Scientist: A phenylalanine sits on a loop of our target, a DUF541 domain-containing protein, at a site rich in glutamates.

The target sequence is: MERDTEFAVSREGTTLVTLHEGSDTTARDEATAELTETLERLTDEGTIADWTVDGAEVYEHPAGPFDPYTITVGFAVTVTVTADDADRAVEIGANAIDDALERAEVESISYTTSPAASAS

The starting minibinder, 69 residues long, is: GKSKEEKKLERKLKKAERKVERAFRVVLEKYLKVVEEEGDEGIALVILPEYLERYLQIVEKIYKKELGN

Co-folded model of the target and the binder:
Amino acid sequence: MERDTEFAVSREGTTLVTLHEGSDTTARDEATAELTETLERLTDEGTIADWTVDGAEVYEHPAGPFDPYTITVGFAVTVTVTADDADRAVEIGANAIDDALERAEVESISYTTSPAASAS
Amino acid sequence: GKSKEEKKLERKLKKAERKVERAFRVVLEKYLKVVEEEGDEGIALVILPEYLERYLQIVEKIYKKELGN
Repeated sequence: MERDTEFAVSREGTTLVTLHEGSDTTARDEATAELTETLERLTDEGTIADWTVDGAEVYEHPAGPFDPYTITVGFAVTVTVTADDADRAVEIGANAIDDALERAEVESISYTTSPAASAS
Repeated sequence: GKSKEEKKLERKLKKAERKVERAFRVVLEKYLKVVEEEGDEGIALVILPEYLERYLQIVEKIYKKELGN
């Protein structure tokens, strides 16, 4: 085996959160809080190394009085992987991030950048 | 201690409960606004069944989604 290196692998993306709220501001705030709680739990469990949540926008306003908001919430997540080069690290780390977010039931994920790895 | 499956179920139920509570507050606020704008206590009784029925439909959707069905 070649000598392995530790890499930080990050992915950025968005998720759609649906919730019933009375205003744009409270809907954005609650959607942000929901994703933050999930990412904090994943970090506490050791599943991910770091995260950010960098904004919430109304994706769809309620169509009628009983319909929910849909909010786009942006995020970045980072995992630490051991691999023998950056390309392998990206593959392992991107898959680990996908799996973590799917197991956490983060819905409607849309990744906005290519996965990136940096040696640590 | 509780099993991994029990902890996961508890988390899902707590999340659903929060969403149901938020939905209740929103629906109630809209109901009260319509009653206030019409200015007639009779309208309150007329529209209540619809608002209750729609709220219960929202509750059903929330639990169905959060419990994985």

How do they meet?

Colleague: Binder helices 1 and 2 both touch that phenylalanine, F66, and the target's H20, while their lysines and arginines pair with target glutamates. All structures and outcomes here are computed rather than measured, with each replacement's effect inferred from the modelled interface.

Scientist: With the start as the parent sequence, does the R11W candidate retain less affinity?

Colleague: No, it is predicted to retain about the same. On helix 1, R11 lies against the like-charged target R41. Tryptophan removes that repulsion and touches target T38 and R41, while binder R18 gains a salt bridge to target E30. None of this brings a clear benefit, so R11 stays.

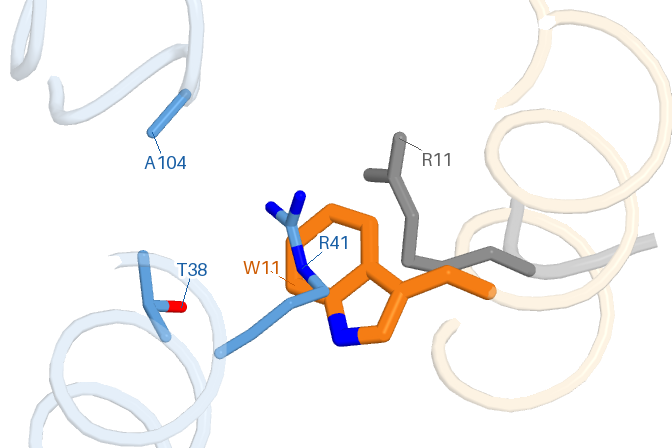
R11W beside target T38, R41 and A104, with the old side chain gray, the new one orange and target residues blue. Only one of the repeated predictions is pictured each time, with dashes for its possible hydrogen bonds; the text follows the consensus of the predictions, so the two can differ.

Scientist: What is the verdict on I58V: tighter, looser or the same?

Colleague: About the same, as modelled. On helix 2, I58 rests against target H20 and F66. Valine is a carbon shorter but reaches both, so a smaller branched hydrophobic residue seems adequate. The parent sequence keeps I58.

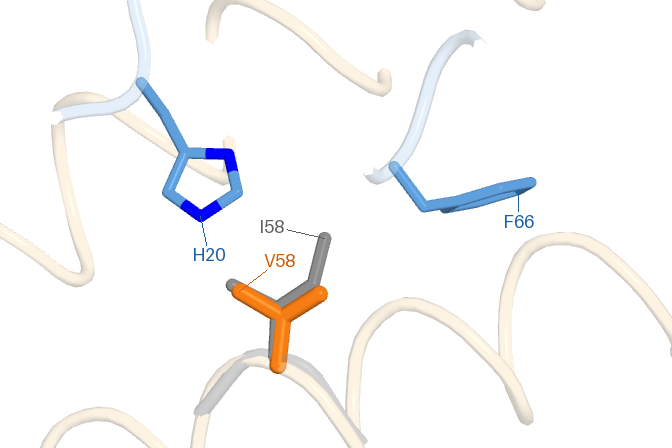
I58V with target H20 and F66.

Scientist: Does the K19H candidate bind less well?

Colleague: No, it is predicted to bind better. This helix 1 position trades a salt bridge with target E34 for a hydrogen bond to it, and gains contact with target L19. Binder R25 also picks up a salt bridge to target E21. Histidine may suit the spot because its compact ring serves both a polar and a nonpolar neighbour. K19H is carried forward.

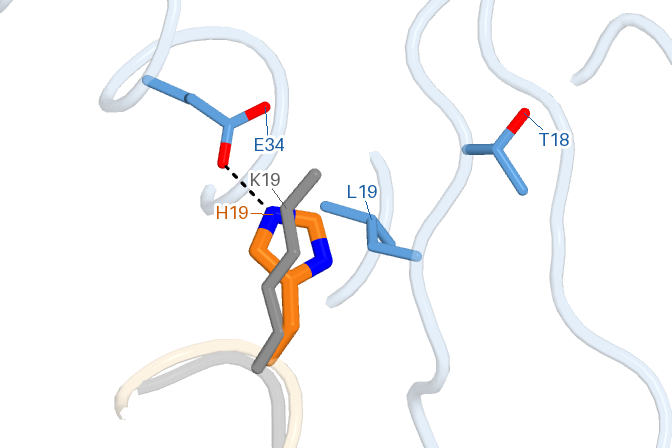
K19H with target T18, L19 and E34.

Scientist: Summarise what R18H and K65E together do to binding.

Colleague: Predicted binding is greatly reduced. R18 on helix 1 loses its salt bridge to target E37, K65 on helix 2 loses its own to target E107, and neither new residue keeps a stable contact. Binder H19 also lets go of target L19, and binder R22 and R25 lose contacts with target E21. Lost charge pairing is a likely cause, though the blame cannot be divided. Neither replacement is kept.

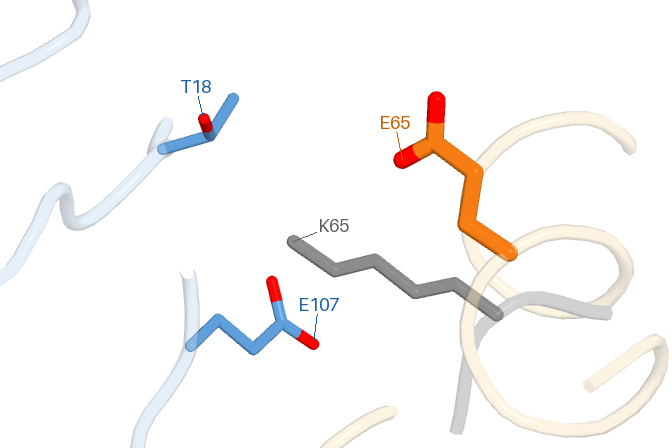
K65E with target T18 and E107.

Scientist: How does A23H affect affinity?

Colleague: Computed affinity drops sharply. A23 on helix 1 sits against target H20, and with histidine there the binder has no reliable placement. That leaves no new contacts to interpret, but a ring plausibly needs more room than the methyl group occupies. A23 stays.

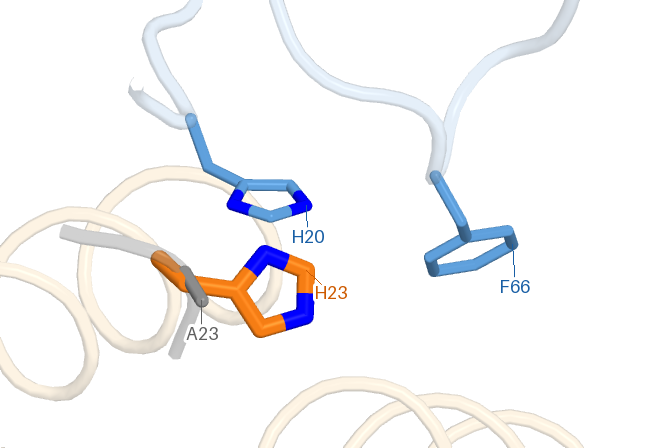
A23H with target H20 and F66.

Scientist: Does a candidate with H19Y and R54M retain less affinity?

Colleague: Yes, far less is predicted. In the parent sequence, H19 engages target L19 and E34, and R54 on helix 2 leans on target F66. With both replaced, it is uncertain how the binder docks, and either change could be responsible. Both are dropped.

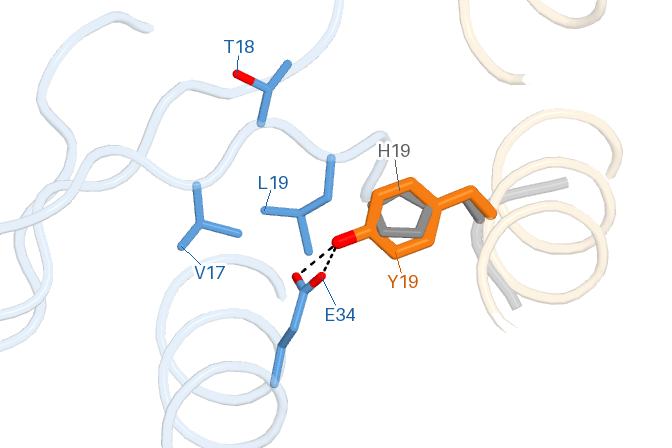
H19Y with target V17, T18, L19 and E34.

Scientist: And V27I with E66Y: tighter, looser or the same?

Colleague: Tighter, by prediction. On helix 1, isoleucine keeps valine's contact with target F66 and offers more hydrophobic surface. On helix 2, binder E66 lies near the like-charged target E105, whereas tyrosine is neutral and only grazes target E34. Binder K15 gains contact with target E34, while binder R22 stops resting against target E21. Fuller packing, relief of repulsion or both could explain the gain. The two enter the parent sequence together.

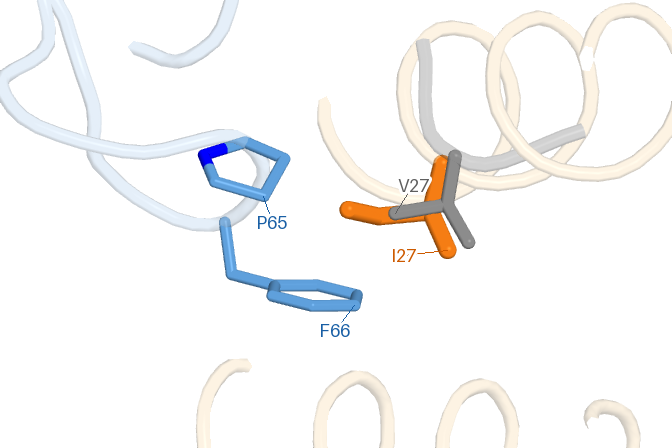
V27I with target P65 and F66.

Scientist: Does K30E make the binder bind less well?

Colleague: No, it is expected to bind about as well. Lysine and glutamate both lie against target P65 from this helix 1 position, and binder R22 settles back against target E21. Charge seems to matter little beside the proline. The replacement is not adopted.

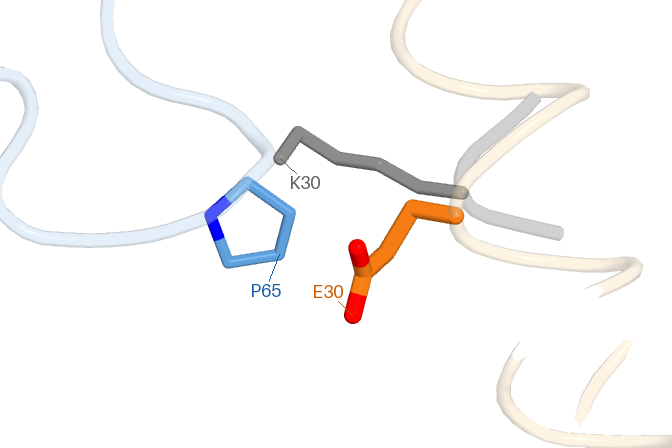
K30E with target P65.

Scientist: What is the consequence of pairing H19Y with Y51F?

Colleague: Much weaker predicted binding. Y19 touches target L19 and E34 but lacks histidine's hydrogen bond. On helix 2, F51 meets target F66 as tyrosine does, minus the hydroxyl. Binder R18 and R22 gain contacts, but K15 no longer presses on target E34, nor I58 on target H20. Both candidates containing H19Y fare badly, which casts suspicion on it, though neither isolates it. H19 and Y51 stay.

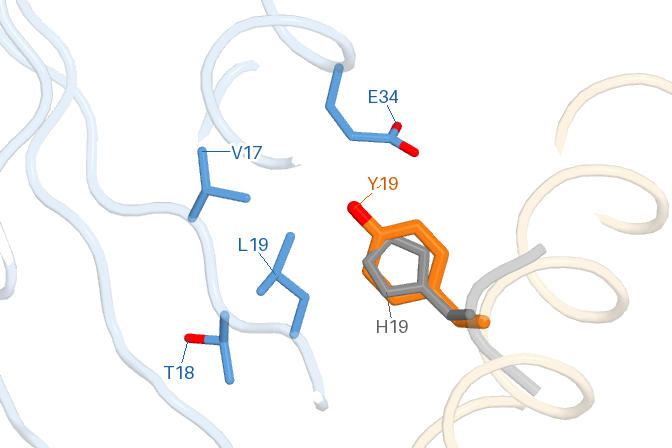
H19Y with target V17, T18, L19 and E34.

Scientist: Evaluate the effect of I58Y on affinity.

Colleague: Modelled affinity decreases steeply. Isoleucine spans target H20 and F66, while tyrosine keeps only H20. Binder R22 gains contacts with target L19, H20 and E21, without making up the difference. The large ring probably fits poorly where isoleucine or valine is comfortable, and I58 stays.

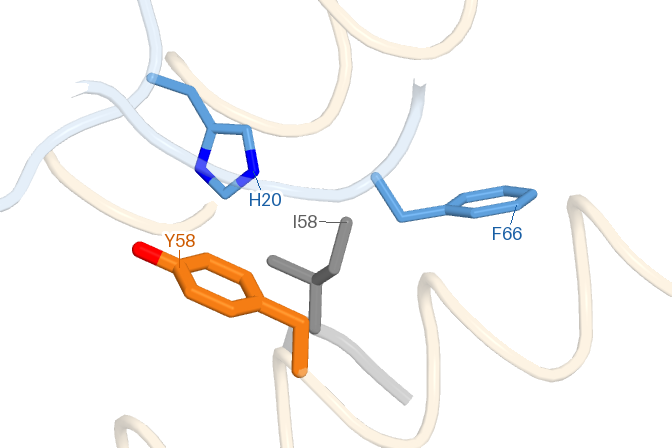
I58Y with target H20 and F66.

Scientist: Does Y51H leave less affinity than the parent sequence has?

Colleague: Yes, much less in the prediction. Both side chains touch target F66, so the contacts alone do not explain it. Perhaps the smaller, more polar histidine covers the phenyl ring less effectively. Y51 is retained.

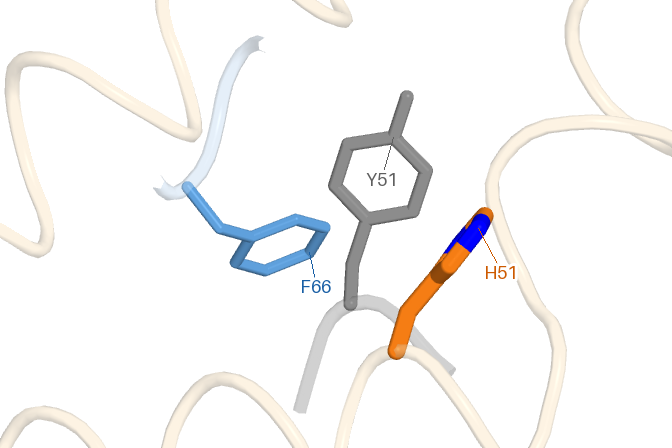
Y51H with target F66.

Scientist: Your verdict on R11E?

Colleague: Looser, as computed. Glutamate stays against target R41 and turns a like-charge pairing into a salt bridge, while binder R22 gains contact with target L19. That looks favorable, so the contacts do not account for the loss. Added negative charge may be unwelcome on such an acidic target. R11 stays.

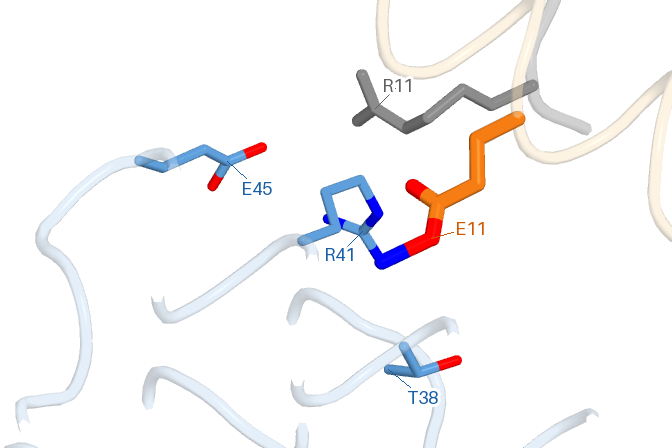
R11E with target T38, R41 and E45.

Scientist: Does the K65Y candidate bind less well?

Colleague: Yes, it is predicted to bind far less well. Tyrosine lies against target E107 and hydrogen bonds to it, and binder K12 gains contact with target E105, but the salt bridge from K65 to E107 is gone. A neutral hydrogen bond appears to be a poor substitute for that charge pair. K65 stays.

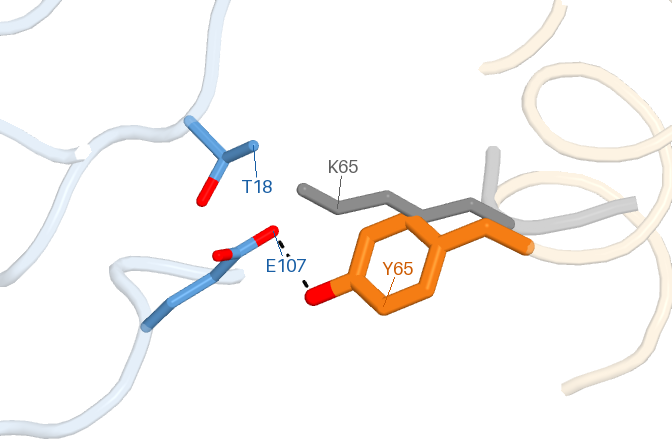
K65Y with target T18 and E107.

Scientist: Sum up the consequence of E50Q.

Colleague: Predicted binding is essentially unaltered. E50 on helix 2 only brushes target F66, and glutamine makes no lasting contact, so the position seems peripheral. The parent sequence is unchanged.

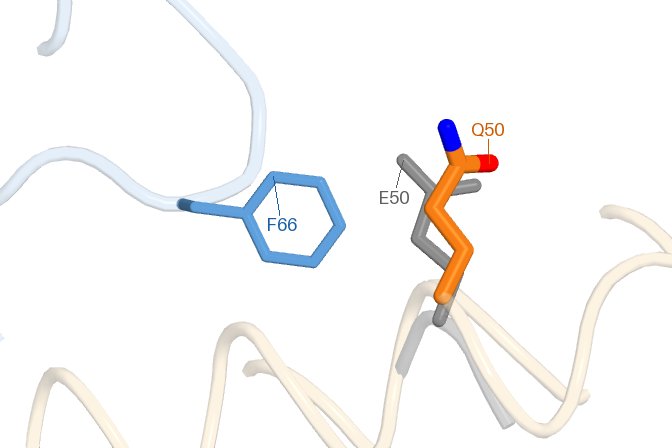
E50Q with target F66.

Scientist: What does I58H do to affinity?

Colleague: Expected affinity falls a long way. Histidine still touches target H20, and hydrogen bonds to it and to the backbone of target F66, but it lacks isoleucine's packing against F66. Together with valine and tyrosine, this suggests that nonpolar contact with both target residues matters more than added hydrogen bonds. I58 stays.

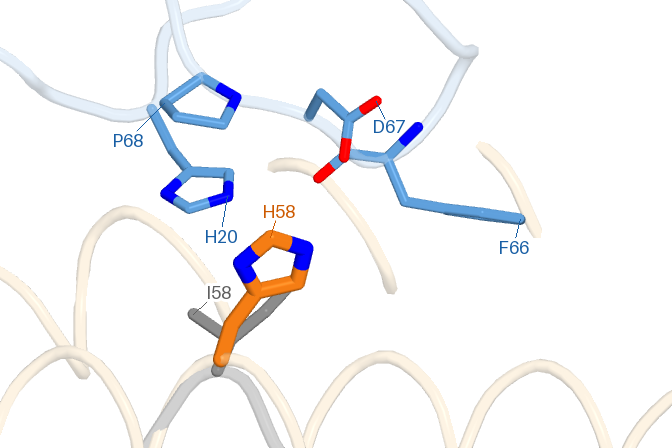
I58H with target H20, F66, D67 and P68.

Scientist: Does the R54K candidate retain less affinity?

Colleague: No, about the same is predicted. Lysine rests on target F66 as arginine does, probably because both offer a long hydrocarbon stem. The parent sequence keeps R54.

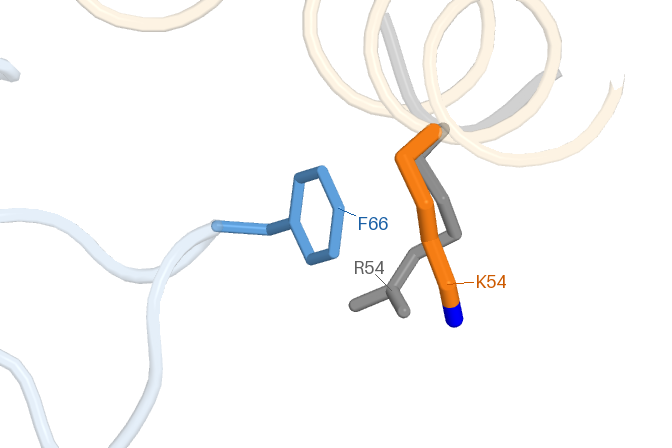
R54K with target F66.

Scientist: Is binding tighter, looser or the same with K30H?

Colleague: Tighter, as modelled. Histidine touches target P65 just as lysine does, so no new partner explains the gain. A flat ring may fit against proline better than the flexible chain of lysine or glutamate. K30H is carried forward.

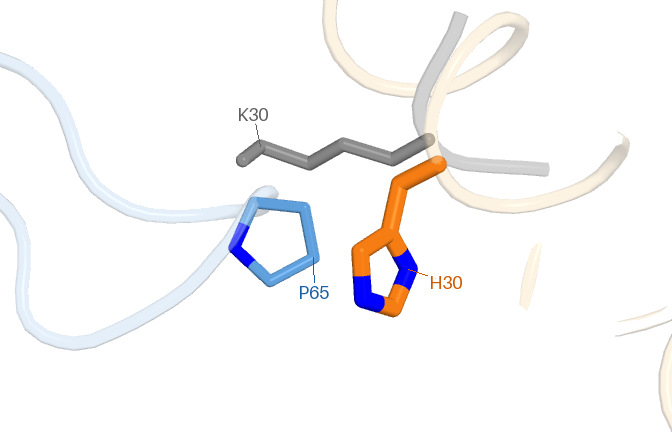
K30H with target P65.

Scientist: Which candidate ranks best overall?

Colleague: The one carrying K19H, V27I, K30H and E66Y. Its predicted binding is far better than that of the start, and its interface is modelled with confidence.

Its sequence is: GKSKEEKKLERKLKKAERHVERAFRVILEHYLKVVEEEGDEGIALVILPEYLERYLQIVEKIYKKYLGN

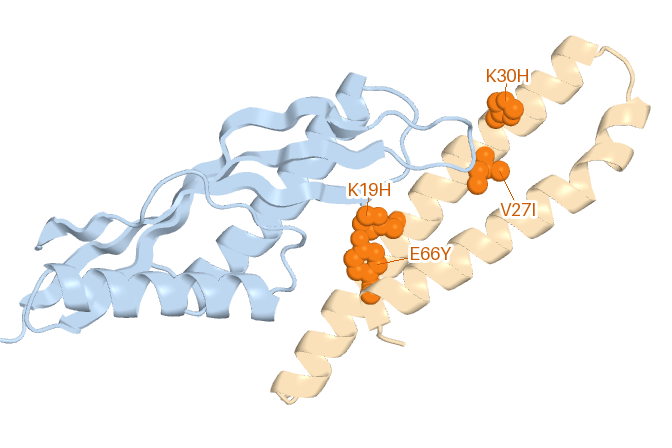
The whole final complex, with the target pale blue, the binder pale orange and the side chains that differ from the start as orange spheres.

Scientist: So what does this target want from a binder?

Colleague: The predictions favor close packing around target F66 and H20, supplied by binder A23, I27, Y51, R54 and I58. That means a small residue at 23, tyrosine at 51, arginine or lysine at 54, and isoleucine or valine at 58. Histidine is favored at binder 19, between target L19 and E34, and at binder 30, against target P65. Binder I27 and Y66 are supported only as a pair.

Around that core, the predictions favor positive side chains facing target glutamates: K65 to E107, K12 to E105, K15 to E34, R18 to E37, and R22 to E21, E30 and E34. Of these, only K65 has the support of a single replacement.

They disfavor histidine at binder 23 or 51, polar rings at 58, loss of the positive charge at 65, glutamate at 11 and, less certainly, tyrosine at 19, even where the replacement adds a hydrogen bond or salt bridge.